Side-chain edits in a minibinder against a MaoC-like dehydratase domain

A lone tryptophan lies among the helices of the binding site on the target, an N-terminal MaoC-like dehydratase domain from Mycobacteriales. The 70-residue minibinder rests against these helices and pairs its own strand with a neighbouring target strand. All structures and changes in binding described here come from computation, and none has been measured.

Target: MTTAVKELDPGLIGRQLPGDTTTISRHQSAITDHALHAAADRDSGESAHSIWFLVIALRGMGISVDELCALADKRDTDTLLFGTCGIDQIQPLAVGHTYRTTASIDSIDRRTTRDGSILDSLTVTVTLFDTAAPTDPVGAVTSVYLFKRGQN

Starting binder: MSEDRRSIRLEVPDGGDIDALIERALLVERTADEVRRSGAVEAIRRLAEGELDSEEAFARYFREVRERLR

This is the structural model for those sequences.
Amino acid sequence: MTTAVKELDPGLIGRQLPGDTTTISRHQSAITDHALHAAADRDSGESAHSIWFLVIALRGMGISVDELCALADKRDTDTLLFGTCGIDQIQPLAVGHTYRTTASIDSIDRRTTRDGSILDSLTVTVTLFDTAAPTDPVGAVTSVYLFKRGQN
Amino acid sequence: MSEDRRSIRLEVPDGGDIDALIERALLVERTADEVRRSGAVEAIRRLAEGELDSEEAFARYFREVRERLR
């Protein structure tokens, strides 16, 4: 039994993160369309590719990766990993639209991996609102961030 | 019924870096060969990390692509 690895702060549960605002510009949409070879056969001028839910969610907590790591007390010997990501689209995203995000840490957890390492997780939900119609969300992305604790 | 509604669940076995997550998202609609050939993972990662936010960054991205095609 080891108690050397600090547990996640239970005060994180329910913590609201600042959120952010992201615009899907036409030049950024062109990049996704080009990389995905998608634009030739669909209404690419109107709808953004659904990958933009993930892009906006990764940008939309309103804190940096370093700040997220600090909340999880990440040490240099620990590794940040992505575990699962659920994307719930209510409406498609639109090119040229601006999305406001809200974000919260929904839960924390600690497990032991098959190799005996401690694995801490933070579950974060980012909810997207179109600023042109802000009362109803357009979707939500729930991501599990993993912190694999290193040996000391 | 709203044909606009959909749910997608991505799992990176044993965890992975941001590129692994993006790859899992792309595999929902694409084969592994298509994902490997496209450079899409790098492009999406750069968008997610804010590297392609300006028109100058956009122009640089497509110049890089054209240089790879020479």

Edits are always in the binder. Each mutant is compared with the parent sequence, the best design up to that point.

(1) In V12F+I18L, Val12 originally shares a backbone hydrogen bond with target Gly83, and Ile18 lies against target Leu58 and Phe82. The binder's predicted hold loosens. Phe12 adds contact with target Phe82 and Gly83, and Leu18 keeps the same partners, but binder Leu10 loses its packing against target Cys85. The bulkier ring may displace the strand.

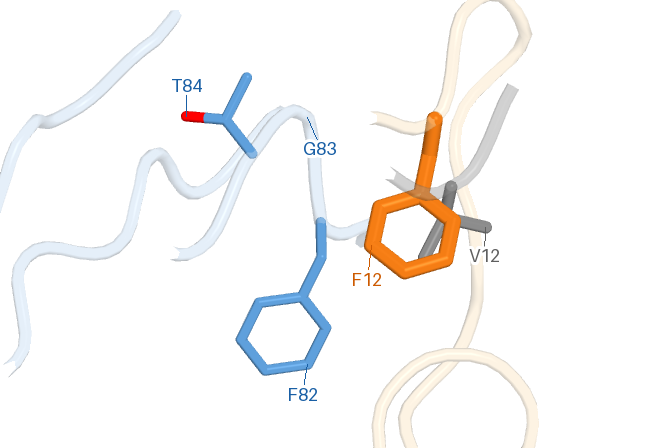
V12F beside target Phe82, Gly83 and Thr84, with the old side chain gray, the new one orange and target residues blue. Only one of the repeated predictions is pictured each time, with dashes for its possible hydrogen bonds; some don't hold up in repeat predictions, and the text doesn't count them.

(2) I8V+G15F+L47A alters Ile8, backbone-paired with target Ile87; Gly15, which grazes target Leu81, Phe82 and Leu146; and Leu47, which contacts target Gln28 and Trp52. The target is expected to be bound far worse. No reliable complex emerges, so lost hydrophobic bulk and a crowded loop are only possible explanations.

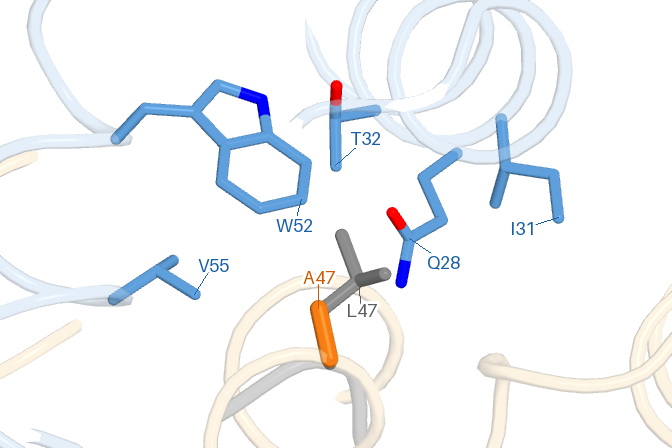
L47A with target Gln28, Ile31, Trp52 and Val55.

(3) I18L+A43L changes Ile18, against target Leu58 and Phe82, and Ala43, just within reach of target Ile31 and Ala35. Predicted affinity falls sharply. Leu18 keeps its partners and Leu43 reaches target Ile31, but binder Leu52 and Tyr61 lose that residue, and binder Asp53 loses its hydrogen bond to target Gln28. Leu43 may be crowding its neighbours out.

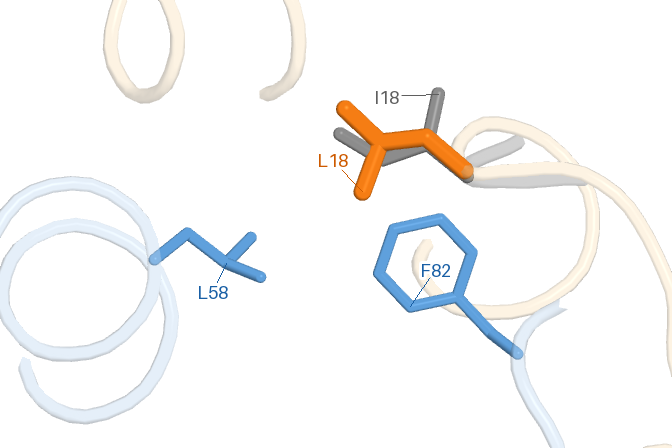
I18L with target Leu58 and Phe82.

(4) G15V+A48V+F62W replaces Gly15, near target Leu81; Ala48, against target Leu58; and Phe62, against target Ile31 and His34. The computed verdict is reduced binding. Val48 adds target Val55 and Trp62 a hydrogen bond to target His27, so the contacts do not explain the decline. Valine may strain a loop suited to glycine.

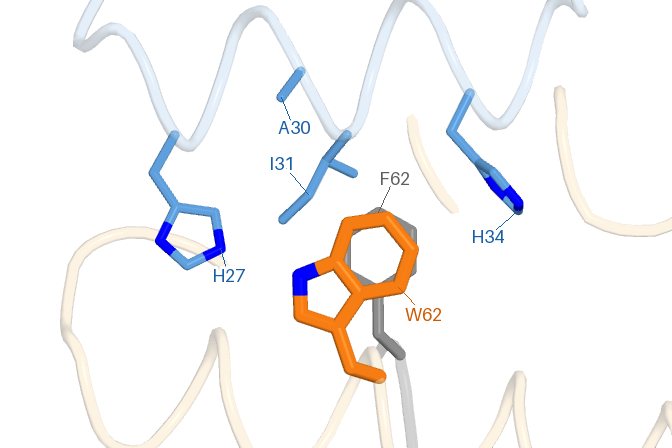
F62W with target His27, Ala30, Ile31 and His34.

(5) L52M+Y61F changes Leu52 and Tyr61, both resting on target Ile31. The modelled hold loosens greatly. Met52 preserves the leucine's contacts, but Phe61 has no consistent partner, and binder Ser7 loses its hydrogen bond to target Asp88. The tyrosine hydroxyl may help position its ring, although neither edit is tested alone.

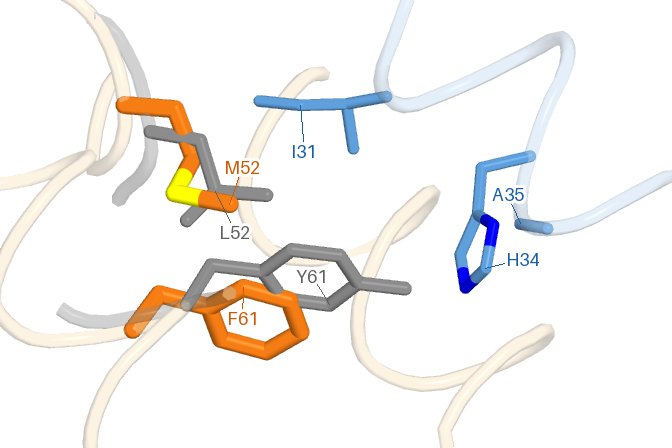
L52M+Y61F with target Ile31, His34 and Ala35.

(6) S7D+I8L concerns Ser7, hydrogen-bonded to target Asp88, and Ile8, paired with target Ile87. Binding is predicted to be far worse than for the parent sequence. Leu8 keeps the pairing and adds side-chain contact, but Asp7 abandons target Asp88, and binder Asp4 releases target Gln89 and Pro92. Repulsion between carboxylates plausibly loosens this end of the strand.

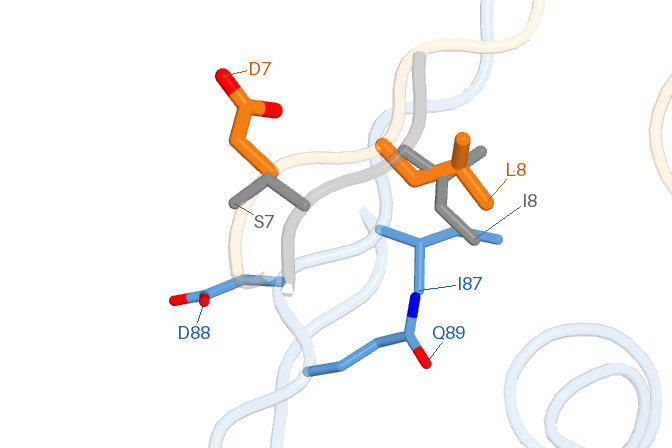
S7D+I8L with target Ile87, Asp88 and Gln89.

(7) I8M+D14G+I44P replaces Ile8, paired with target Ile87; Asp14, grazing target Leu81 and Arg114; and Ile44, against target Thr32 and Ile51. Incorporating these edits is expected to reduce affinity greatly, and the binder cannot be reliably placed. Proline, lacking an amide hydrogen, may disrupt the helix at position 44.

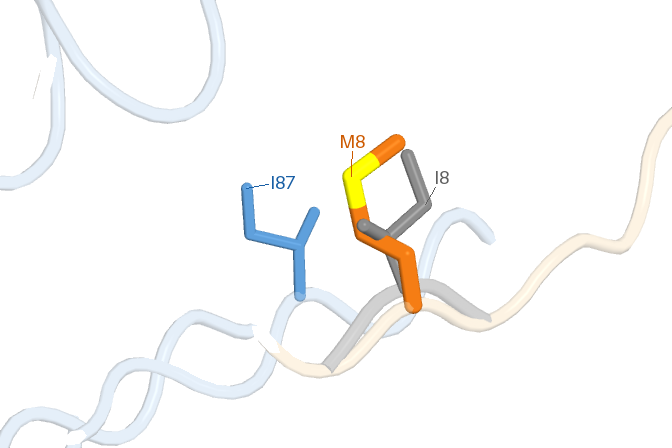
I8M with target Ile87.

(8) In D17Y+F62H, the original Asp17 only brushes target Leu81 and Phe82, while Phe62 contacts target Ile31 and His34. The prediction is reduced binding. Tyr17 settles against target Leu81, but His62 makes no lasting contact. The smaller, more polar ring is probably a poor partner for isoleucine.

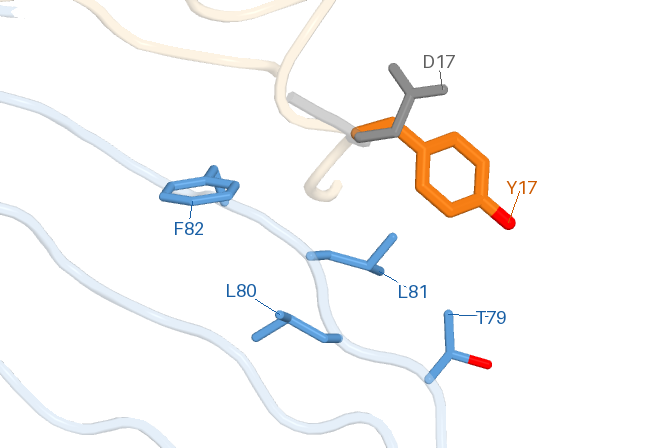
D17Y with target Thr79, Leu80, Leu81 and Phe82.

(9) L10W+D17M changes Leu10, which meets target Cys85 through backbone and side chain, and Asp17, at the fringe of target Leu81 and Phe82. The predicted hold tightens, and this mutant becomes the parent sequence. Trp10 keeps target Cys85 and extends to Leu54 and Ile87, while binder Leu21 gives up target Leu54. Met17 remains peripheral, so the likelier contributor is the indole, bridging hydrophobic surface between the target's strand and helix.

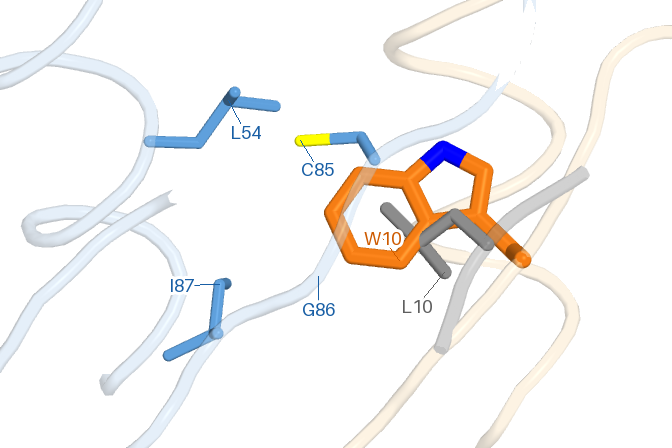
L10W with target Leu54, Cys85, Gly86 and Ile87.

(10) V12F+I18L+A32P changes Val12, bonded to target Gly83; Ile18, against target Leu58 and Phe82; and Ala32, which has no regular partner. The target is expected to be bound far worse. Phe12 gains target Phe82 and Gly83, but binder Trp10 loses target Leu54 and binder Ile8 loses its packing against target Ile87. Pro32 stays clear of the target, though it could distort its own helix.

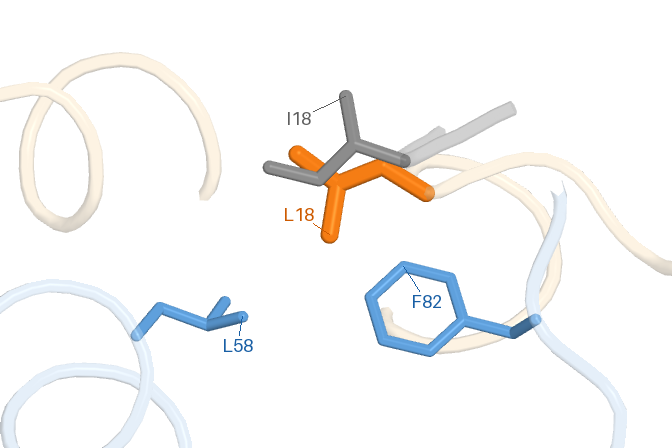
I18L with target Leu58 and Phe82.

(11) D4V+L47T replaces Asp4, which engages target Gln89 and Pro92, and Leu47, against target Gln28 and Trp52. Computed affinity drops steeply. Val4 shifts to target Asp88 and binder Arg5 pairs with target Gln89, suggesting that the strand's end has slipped. Thr47 keeps target Trp52 but loses Gln28, consistent with this position needing leucine's reach.

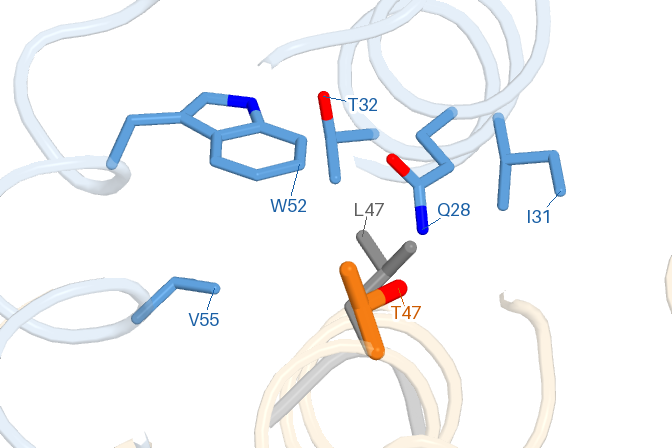
L47T with target Gln28, Ile31, Trp52 and Val55.

(12) S7R+F58I+V65M alters Ser7, hydrogen-bonded to target Asp88; Phe58, against target His27 and Ile31; and Val65, now only skimming target His34. The computed verdict is improved binding, and all three edits enter the parent sequence. Arg7 takes over a salt bridge to target Asp88 from binder Arg9, Ile58 keeps the ring's partners, and Met65 reaches target His34. Binder Leu47 and Phe62 gain target Ile31 and Ala30, respectively. Charge pairing and closer helix packing may both contribute.

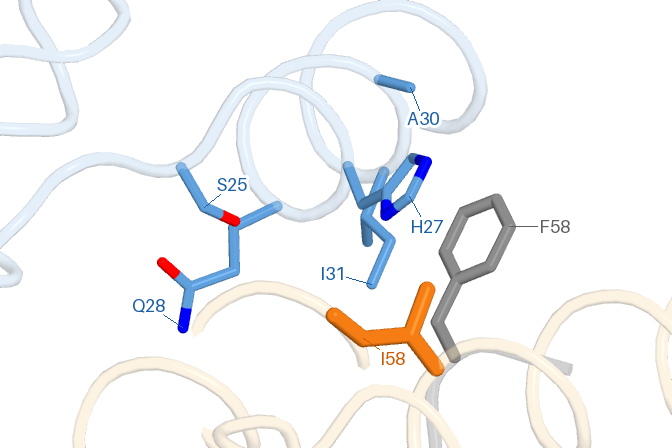
F58I with target His27, Gln28, Ala30 and Ile31.

(13) V12F+I18L is applied to this parent sequence, changing Val12 beside target Gly83 and Ile18 beside target Leu58 and Phe82. The modelled hold loosens markedly. Phe12 presses against target Gly83 and Leu18 keeps its partners, but binder Trp10 again yields target Leu54 to binder Leu21. This shift needs no proline, suggesting that the pair itself disturbs position 10.

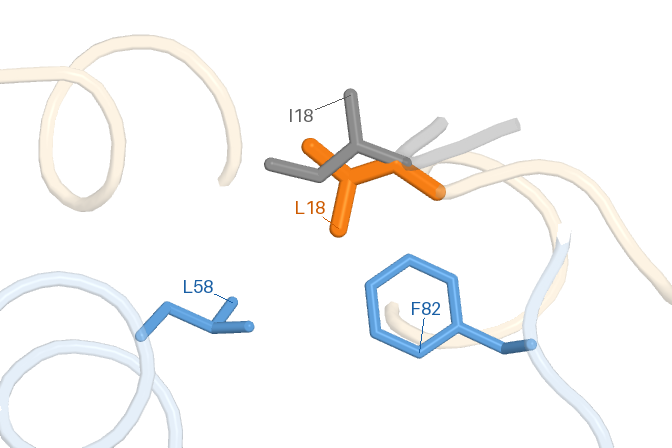
I18L with target Leu58 and Phe82.

(14) R6N+R7I+A48D replaces Arg6, paired with target Gln89; Arg7, salt-bridged to target Asp88; and Ala48, against target Val55 and Leu58. Far worse binding is predicted, with no dependable arrangement of the complex. Isoleucine cannot form the salt bridge, and aspartate would put a charge against hydrophobic side chains; either could be costly.

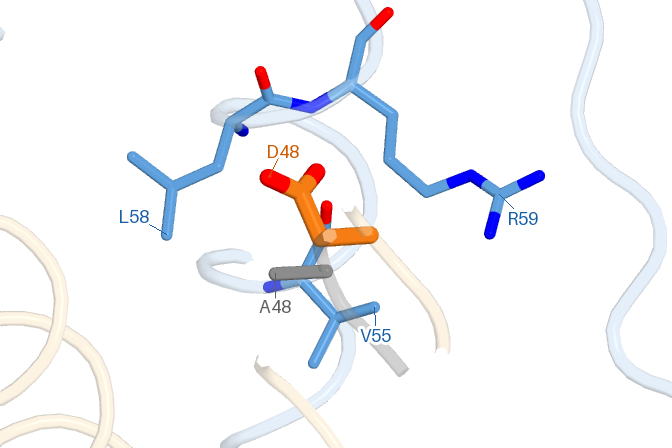
A48D, superimposed on the parent sequence's pose, with target Val55, Leu58 and Arg59.

(15) G16V+D53N changes Gly16, backbone-bonded to target Phe82, and Asp53, which bonds with target Gln28 and Arg59. These edits are expected to reduce affinity substantially. Val16 keeps its bond, but neutral Asn53 loses both interactions, and binder Leu47 loses its backbone bond to target Arg59. The carboxylate probably anchors this region, although valine may also strain its loop.

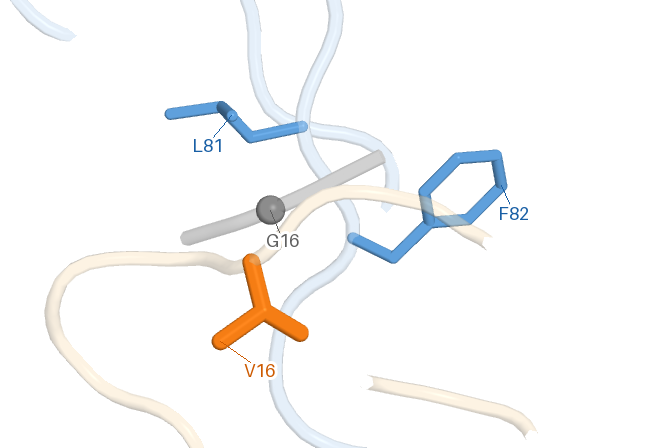
G16V with target Leu81 and Phe82.

(16) D4P+R30P+F62V replaces Asp4, against target Gln89 and Pro92; Arg30, hydrogen-bonded to the backbone of target Leu36; and Phe62, against target Ala30, Ile31 and His34. The predicted verdict is reduced binding. None of the new residues holds a contact, and binder Leu47 and Leu52 lose target Ile31. Shorter side chains probably cannot span these gaps.

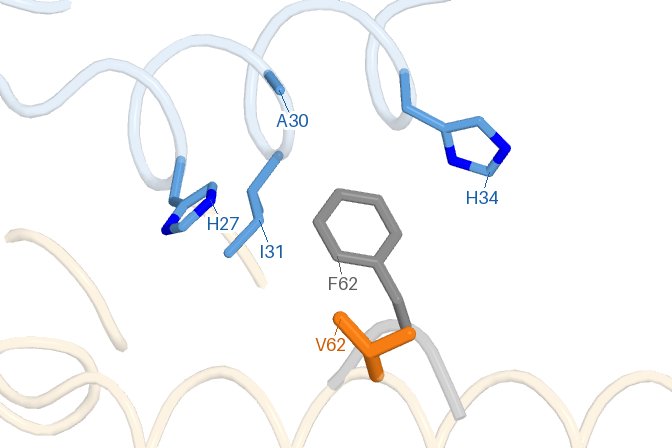
F62V with target His27, Ala30, Ile31 and His34.

The best design is mutant 12, carrying S7R+L10W+D17M+F58I+V65M. It is predicted to bind far better than the starting binder, with a confidently modelled interface.

Final binder: MSEDRRRIRWEVPDGGMIDALIERALLVERTADEVRRSGAVEAIRRLAEGELDSEEAIARYFREMRERLR

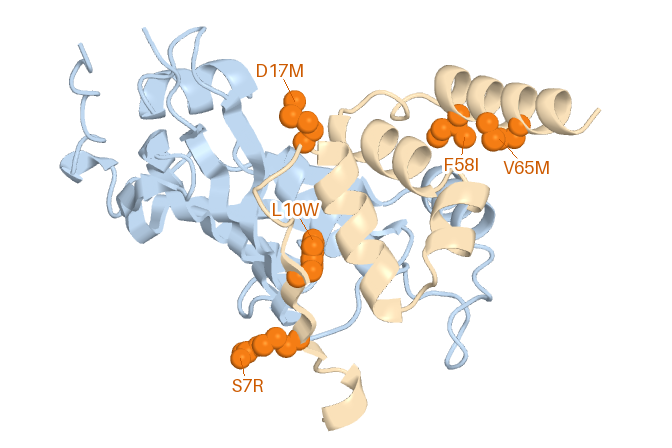
The final complex, with the target pale blue, the binder pale orange and side chains that differ from the start as orange spheres.

The predictions favor a binder whose backbone pairs along target Phe82 to Gln89. On that strand, they favor arginine at position 7 opposite target Asp88 and tryptophan at position 10 reaching target Leu54, Cys85 and Ile87. Against the target helices, they favor hydrophobic binder residues of fitting size: Ile18, Ile44, Leu47 and a small Ala48, with Leu52, Ile58, Tyr61 and Phe62 around target Ile31 and Met65 at target His34. Binder Asp53 supplies the negative charge for target Arg59.

They disfavor acidic residues at binder positions 7 and 48, shorter side chains at 47 and 62, new prolines, larger replacements for the loop glycines, and V12F+I18L. Because every mutant combines edits, these preferences for individual positions remain inferences.